Nanobody designs against a Nitrospirota polymerase beta nucleotidyltransferase domain-containing protein

Target sequence: MITIKDDVIAKLKSFLLGYDNAIFAFLFGSYAEGSVTRDSDLDIAIFFNSRPDIYMRNELRGELEKMLGKTADLVALNDASPVIRMQVLRKGILLVNKYPMVYNEFFVNTIKEYYDLKQNRKQIEENIFKGRIYA

Starting nanobody, numbered sequentially along the chain: EVQLVESGGGLVQAGGFLRLSCELRGSTLSNYVMAWFRQAPGKEREFVAGMLDIAVYAEFVKGRFTISRDNAKSTVYLQMSSLKPEDTAIYFCARIPLPPYGLPGGLKEYWGRGTQVTVSS

Predicted structure:
């Protein structure tokens, strides 16, 4: 576990350090949580300096898969929901952090947006229940 | 070990001021997001303000509240002004760790017991 996982992490760190468009990045999902099987996908979350389009994301994913010899899922943190962002922050492994102020702002904003979303979902559910009963 | 102790709550009239304090015992403020949340009766806990090197505010409180920190005293503040009855709640301090570089997450969040703020009309 530690030796194989450490090799993947080391390769990812090296690649991402050299990838200028990555501001900070995480490994998350089964690899980060230690529930890896041999067929497990690599879940990689990146905050980009310039948001990649679908073609650029597919090209990057292909480069990562070729380098690692594993299927990779790529999440752009720039576009991810607060729920996914919070999951990455809570359970992910920070691979690179090139601009700490950008990362720190993202972190605090994610906490804010996550709790704002959680509050709004609860209120919507309560309003639907009340409407069904009283309508 | 790690404890968050809120103080400074109380009863205040609308338009008034309060300064909440949150003392972090057993740790330093460095490398943690310090945040204020609030919870009114029957409501979910909601974000008020958070800070690491910059401050972020909920839309409903921006401009009226200021979060700040004193690293020497391991204390975080929430300066509240122009208080409204809608601000009535228990205010909680939270410490949220940054994930360690190269290690898995799962670091524990710590919460204080809260301090009551009551704003009368």
């Amino acid at each position: 576990m530690i030796t194989i996982k450490d090799d993947v992490i080391a390769k990812l760190k090296s690649f991402l350090l050299g990838y200028d468009n990555a501001i900070f990045a995480f490994l998350f999902g089964s690899y980060a949580e230690g529930s890896v099987t041999r067929d497990s996908d690599l879940d990689i979350a990146i905050f980009f300096n310039s948001r990649p389009d679908i073609y650029m994301r597919n090209e990057l994913r292909g480069e990562l898969e070729k380098m690692l010899g594993k299927t990779a899922d790529l999440v752009a943190l720039n576009d991810a929901s607060p729920v996914i962002r919070m999951q990455v922050l809570r359970k992910g492994i920070l691979l690179v952090n090139k601009y700490p102020m950008v990362y720190n702002e993202f972190f605090v904003n994610t906490i804010k947006e996550y709790y704002d979303l959680k509050q709004n979902r609860k209120q919507i559910e309560e309003n639907i229940f009340k409407g069904r009963i009283y309508a | 070990e790690v404890q968050l102790v809120e103080s400074g709550g109380g009863l205040v009239q609308a338009g008034g001021f309060l300064r909440l304090s949150c003392e972090l015992r057993g740790s330093t403020l460095s490398n943690y997001v310090m945040a204020w949340f609030r919870q009114a009766p029957g409501k979910e806990r909601e974000f008020v303000a958070g800070m690491l090197d910059i401050a972020v505010y909920a839309e409903f409180v921006k401009g009226r509240f200021t979060i700040s920190r004193d690293n020497a005293k391991s204390t975080v503040y929430l300066q509240m002004s122009s208080l409204k009855p809608e601000d009535t709640a228990i205010y909680f301090c939270a410490r949220i760790p940054l994930p360690p570089y190269g290690l898995p997450g799962g670091l524990k969040e710590y919460w204080g017991r809260g301090t009551q703020v009551t704003v009368s009309s």

All structures and changes in binding described here were computed predictions, not measurements.

The first design carried Y101L in CDR3, which was predicted to make the nanobody a more potent binder than the starting sequence. The tyrosine had packed against target L94, L95 and V96 and hydrogen-bonded to the L95 backbone. Leucine gave up that bond but kept the packing, while binder P99 gained a backbone hydrogen bond to target Y103. An aliphatic side chain may simply have fitted this hydrophobic strand better. This design became the parent.

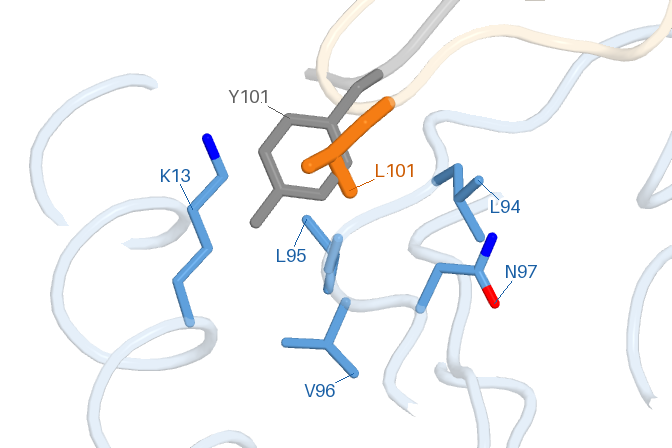
Y101L beside target L94, L95 and V96, with the old side chain in gray, the new one in orange and target residues in blue. In every panel, a dashed line is a polar contact in that particular model; the text follows the consensus of the predictions, so the two can differ.

With Y57W in CDR2, the binder was expected to bind far less tightly. The tyrosine had only grazed target K112, and tryptophan found no stable contact. Nearby, binder D53 lost its hydrogen bond to target N104, and binder I54 and V56 came away from target E105 and V108. The larger ring probably disturbed the seating of the whole loop, and it was not kept.

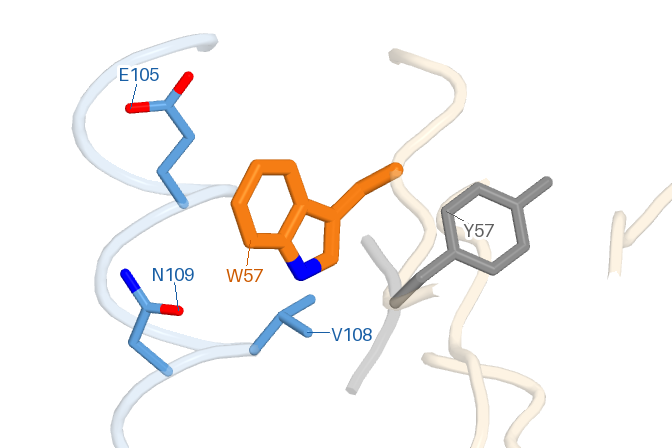
Y57W with target E105, V108 and N109, the parent overlaid on the new model.

With D53N+P97D included, the binder was predicted to outbind the parent. In CDR2, D53 had packed on target M101 and N104 and hydrogen-bonded to the latter, whereas asparagine kept only the M101 contact in this model. Position 97 in CDR3 merely brushed target F107 before and after. Elsewhere, binder L98 gained packing on target N104 and binder E59 a backbone hydrogen bond with target D116, although it also came near that residue's like charge. Binder G105 lost its backbone bond to target G92. These shifts did not clearly explain the gain, and neither mutation could be credited alone. Both were carried forward.

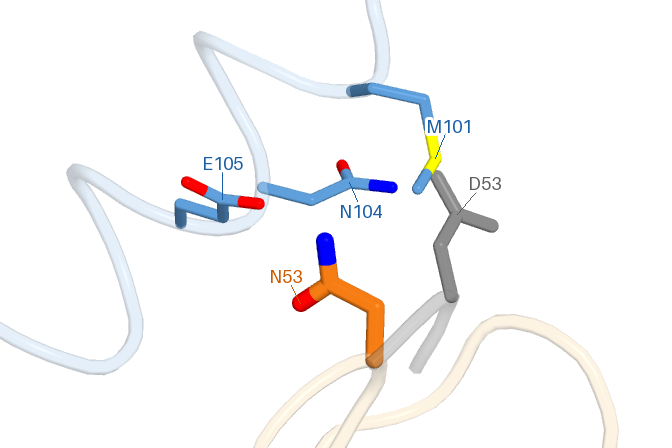
D53N near target M101, N104 and E105.

Y57F left predicted potency about equal to the parent's. Both rings lay at the edge of the interface, making only glancing contact with target K112 and D116. The hydroxyl therefore seemed dispensable, and the earlier trouble with tryptophan looked like a matter of size or shape. The parent kept its tyrosine.

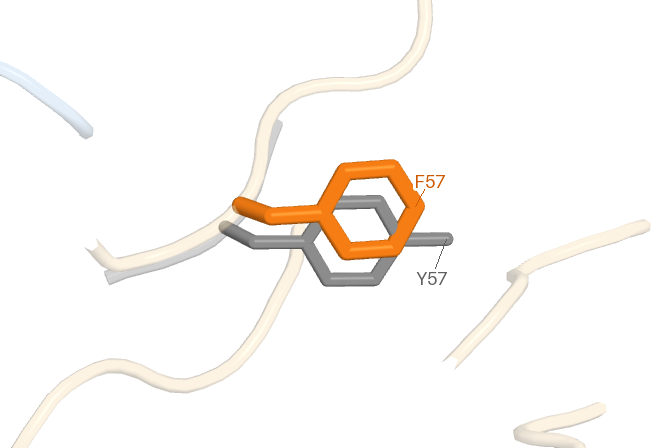
Y57F, with no target residue near enough to be drawn.

With P99W+L101I in CDR3, much weaker binding was expected. P99 had nestled against target F26, L89 and F107 and made a backbone hydrogen bond to Y103, but tryptophan held no lasting contact. Isoleucine at 101 kept target L94 and L95 and lost V96. Binder L98 also left target N104, and a new salt bridge from binder E109 to target R90 did not compensate. Poor fit of the tryptophan was a plausible cause, though the mutations were not separated. Both were dropped.

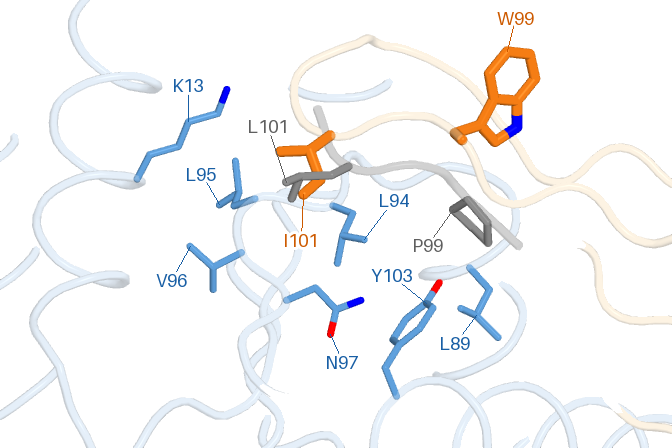
P99W+L101I with target L89, L94, L95, V96 and Y103.

A binder carrying E59D in CDR2 was predicted to track the parent closely. The shorter aspartate preserved the salt bridge to target K112 and remained near the like charge of D116, but lost the backbone hydrogen bond with that residue. The bond apparently contributed little, and the parent was unchanged.

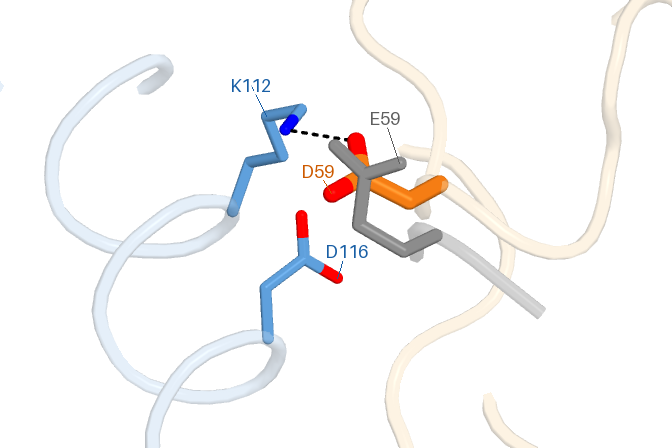
E59D with target K112 and D116.

L52F+E59Y, both in CDR2, likewise left the binder about as potent in the prediction. Phenylalanine packed on target N104 as leucine had. Tyrosine gave up the salt bridge to target K112, but removed the like-charge pairing with D116, packed against it and kept the backbone hydrogen bond. In CDR3, binder P99 lost target F107 and binder L107 lost target L89. Gains and losses may have cancelled, and the pair was not adopted.

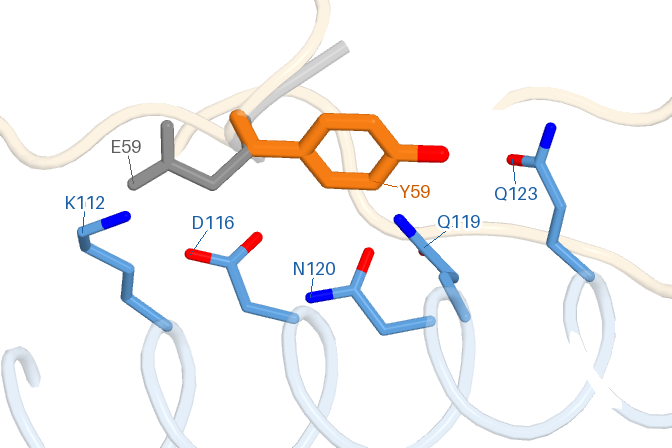
E59Y near target K112, D116 and Q119.

With P99E, the binder was expected to bind far less tightly. Glutamate lost all of the proline's contacts with target F26, L89, F107 and Y103, and only skimmed L94. Binder L98 and E59 again lost their contacts with target N104 and D116, respectively. A charged side chain would be costly to bury in this hydrophobic pocket, and removing the proline probably also loosened the loop. P99 stayed.

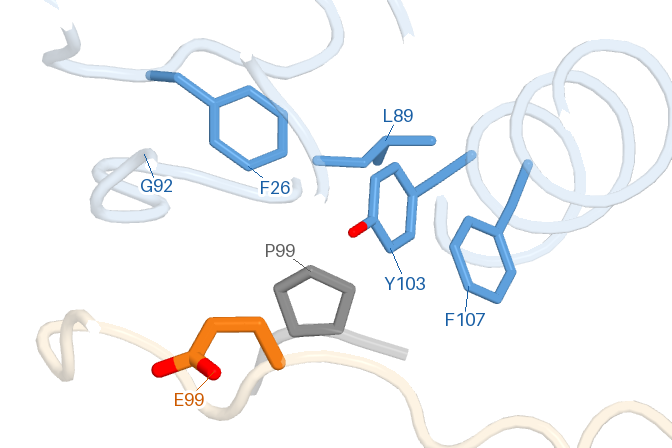
P99E with target F26, L89, Y103 and F107.

The design that included L107M in CDR3 was predicted to outbind the parent. Leucine had packed on target L89, R90 and F107. Methionine kept those contacts, reached M86 as well, and formed a backbone-to-backbone hydrogen bond with L89. Its longer, unbranched side chain probably extended further into the hydrophobic patch while letting the main chain settle closer. This became the new parent, with Y101L+D53N+P97D+L107M.

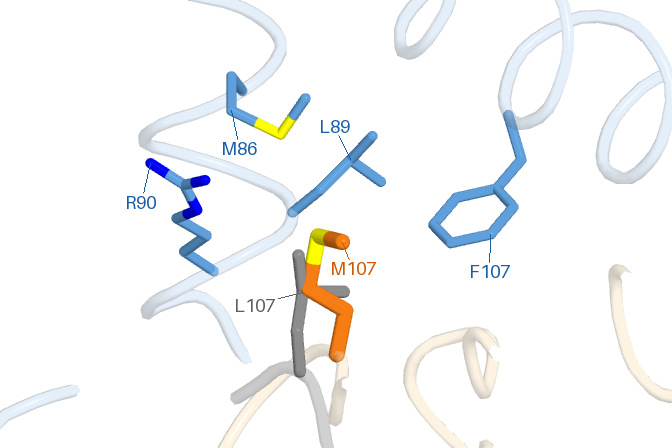
L107M among target M86, L89, R90 and F107.

G102F in CDR3 made the binder less potent in the prediction. Glycine had contributed a backbone-to-backbone hydrogen bond with target L94. Phenylalanine retained it and added packing on target K13 and L95, so the contacts did not account for the decline. The rigid ring may have been awkward to accommodate beside the strand, and it was discarded.

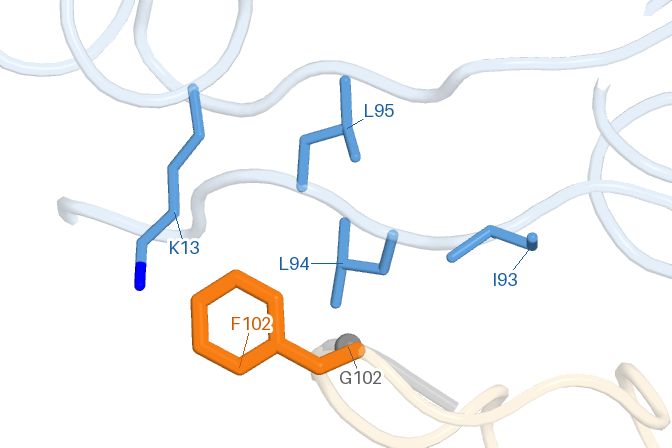
G102F near target K13, L94 and L95.

With L98P+P100R in CDR3, the binder was expected to bind about as tightly as the parent. Proline at 98 kept the leucine's packing on target Y103 and F107 but did not reach N104, and binder N53 lost contact with target M101. Position 100 hardly met target L94 as either proline or arginine, suggesting that its side chain had little part in the interface. Neither mutation was retained.

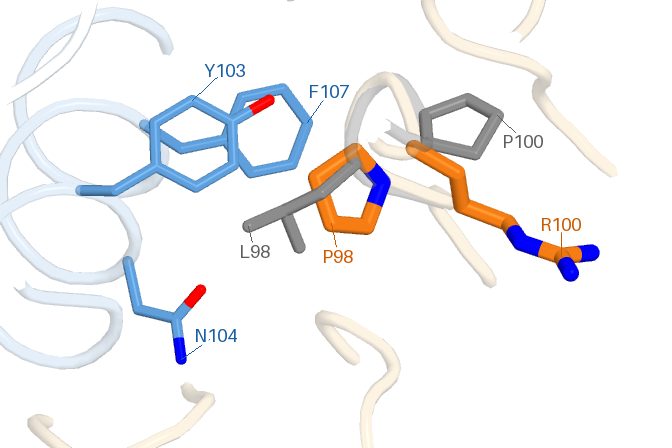
L98P+P100R with target Y103, N104 and F107.

With L98P included on its own, the binder was again predicted to stay level with the parent. The same contacts with target N104 and M101 disappeared, while binder V33 in CDR1 gained packing on target I111. Nonpolar contact with target Y103 and F107 thus appeared to be what mattered at 98, and P100R had evidently made little difference. The parent kept L98.

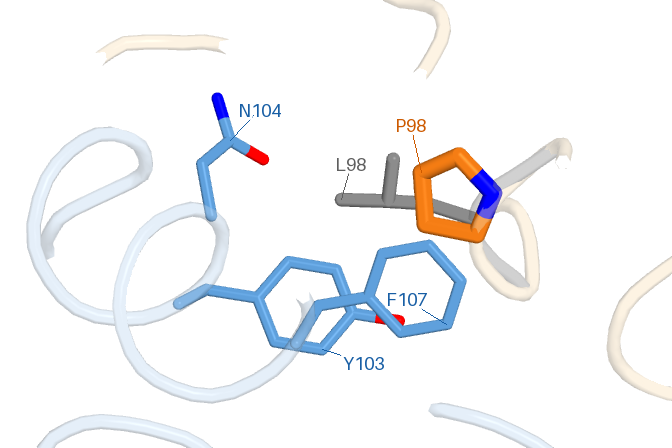
L98P beside target Y103, N104 and F107.

L98D rendered the binder far less potent in the prediction. Aspartate still lay against target Y103 and F107, and even hydrogen-bonded to Y103, but no longer touched N104. Neighboring binder P99 lost its backbone bond to Y103 and its packing on F107, and binder N53, which touched target N104 in this parent, lost that contact. Since proline had been tolerated without reaching N104, the likelier cause was a charge placed against the aromatic surface. The mutation was rejected.

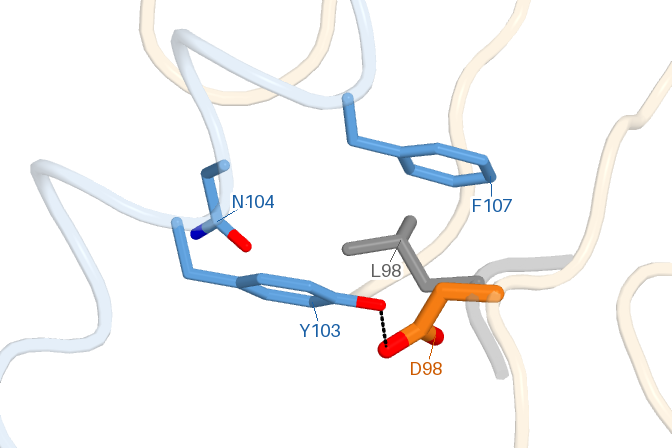
L98D beside target Y103, N104 and F107.

With G106S in CDR3, weaker binding was expected. Glycine had lightly touched target L89, R90 and G92, whereas serine brushed only R90. The adjacent binder M107 also lost its backbone hydrogen bond with target L89. Glycine's small size and backbone freedom probably allowed the loop to lie close here, and it remained in the parent.

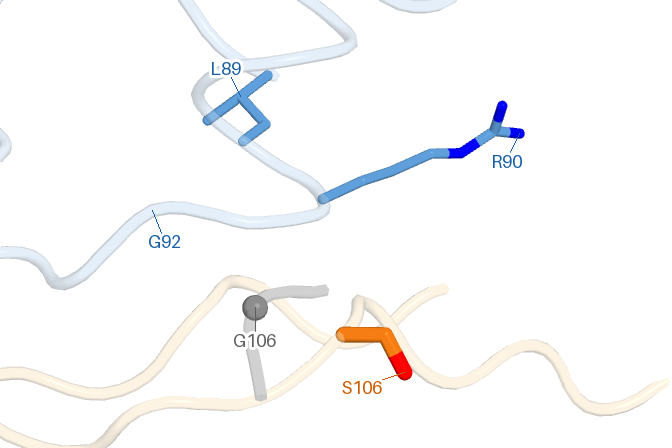
G106S near target L89, R90 and G92.

A binder carrying L101V was predicted to underperform the parent. Leucine had spanned target L94, L95 and V96, but valine reached only L94, and binder N53 lost its packing on target N104. Isoleucine had also missed V96, suggesting that side chains branched next to the backbone covered this strand less well. Leucine was retained.

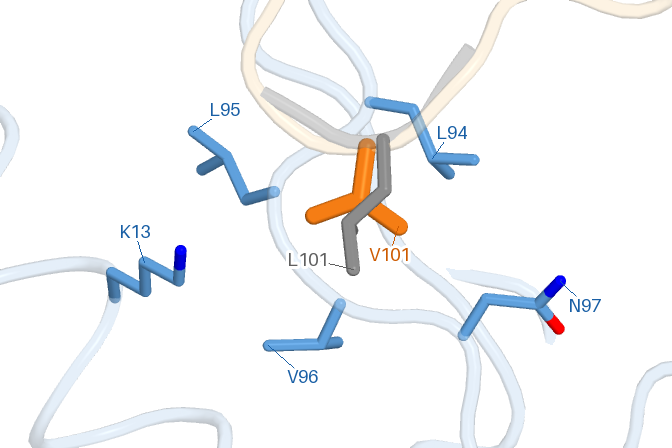
L101V beside target L94, L95 and V96.

P99F sharply reduced predicted potency. Like tryptophan, phenylalanine made no persistent contact, forfeiting the packing on target F26, L89 and F107 and the backbone bond to Y103. Binder L98 again came off target N104. Hydrophobicity alone was therefore not enough: the site seemed to need proline's compact ring, its constraint on the backbone, or both. The parent stood.

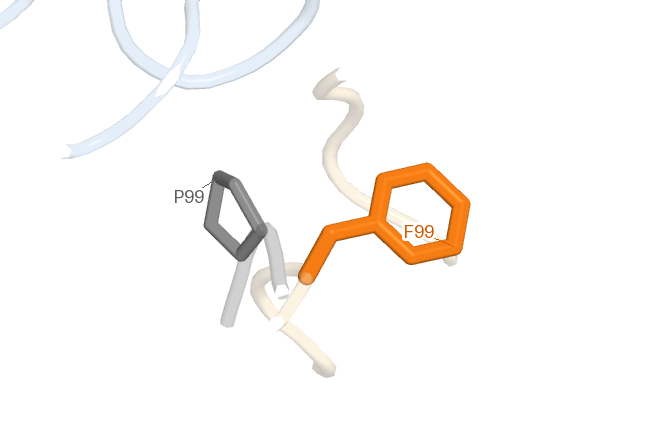
P99F with the parent overlaid on the new model and no target residue near enough to be drawn.

With G102L, the binder was expected to bind about as tightly as the parent. Leucine kept the backbone bond with target L94 and added packing on K13 and L95, while binder N53 lost contact with target N104. Phenylalanine had touched the same residues and fared worse, so the position seemed to tolerate a smaller, more flexible side chain without profiting from it. Glycine was kept.

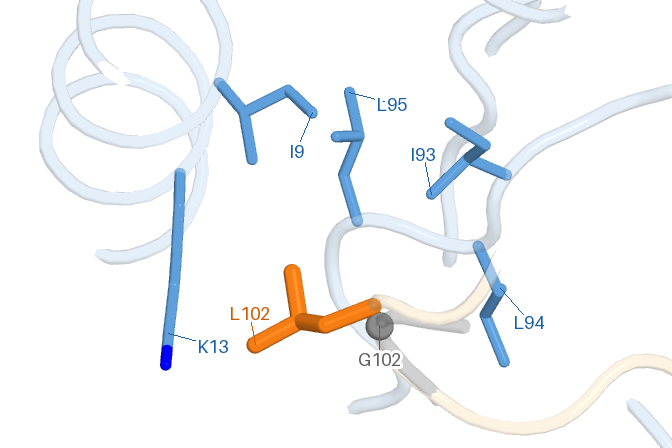
G102L near target K13, L94 and L95.

With I54Y+L98I included, the binder was predicted to fall behind the parent. In CDR2, tyrosine preserved the packing on target E105 and added a hydrogen bond to target N109. Isoleucine at 98 touched target Y103, N104 and F107, just as leucine had. Binder N53 lost target N104, but that had also happened with G102L at no clear cost. The contacts left the decline unexplained, and neither mutation could be singled out. Both were dropped.

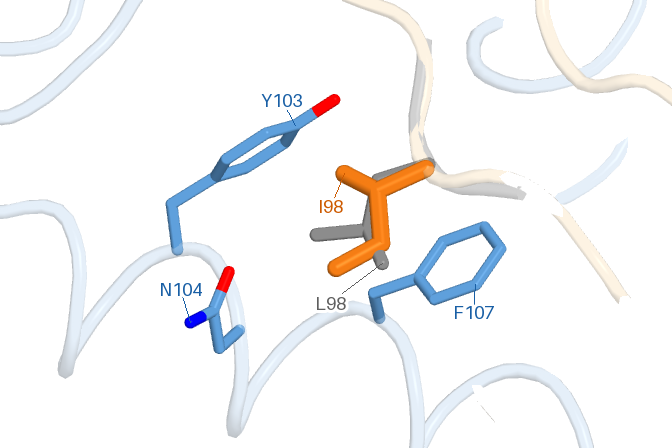
L98I beside target Y103, N104 and F107.

The best design overall carried D53N+P97D+Y101L+L107M. It was predicted to bind far better than the starting nanobody, and its interface was modelled with confidence.

Final sequence: EVQLVESGGGLVQAGGFLRLSCELRGSTLSNYVMAWFRQAPGKEREFVAGMLNIAVYAEFVKGRFTISRDNAKSTVYLQMSSLKPEDTAIYFCARIDLPPLGLPGGMKEYWGRGTQVTVSS

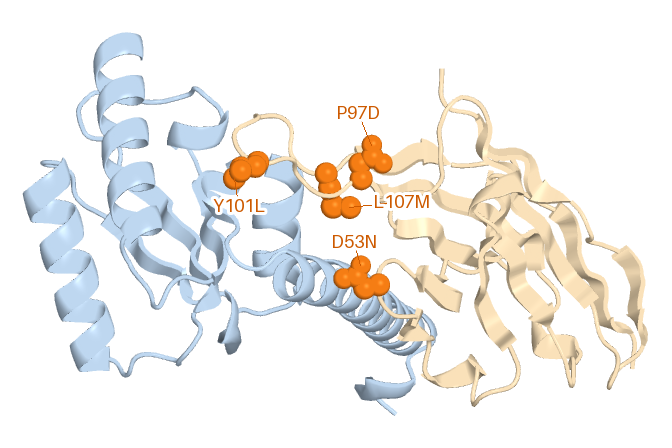
The final complex, with the target in pale blue, the binder in pale orange and the side chains changed from the start as orange spheres.

Taken together, the predictions favored a CDR3 that fitted nonpolar side chains closely to the target's hydrophobic surface. They called for proline at binder 99 against target F26, L89 and F107, leucine at 101 across target L94 to V96, and methionine at 107 reaching target M86. Binder 98 needed a nonpolar residue on target Y103 and F107, with leucine or proline serving equally. Glycine was preferred to serine at 106, and nothing tried improved on it at 102, whose backbone bonded to target L94.

Around this core, the final model placed binder V33, F37, F47, V56 and I96 along the target helix from F107 to Y115, and paired binder E109 with target R90, although none of these was varied. Binder N53, hydrogen-bonded to target N104 in that model, was favored together with D97. Positions 52, 59 and 100 appeared tolerant, and 57 accepted tyrosine or phenylalanine. The predictions argued against acidic residues at 98 or 99, aromatic rings at 99 or 102, valine at 101 and tryptophan at 57. Extra contacts alone did not reliably improve predicted binding.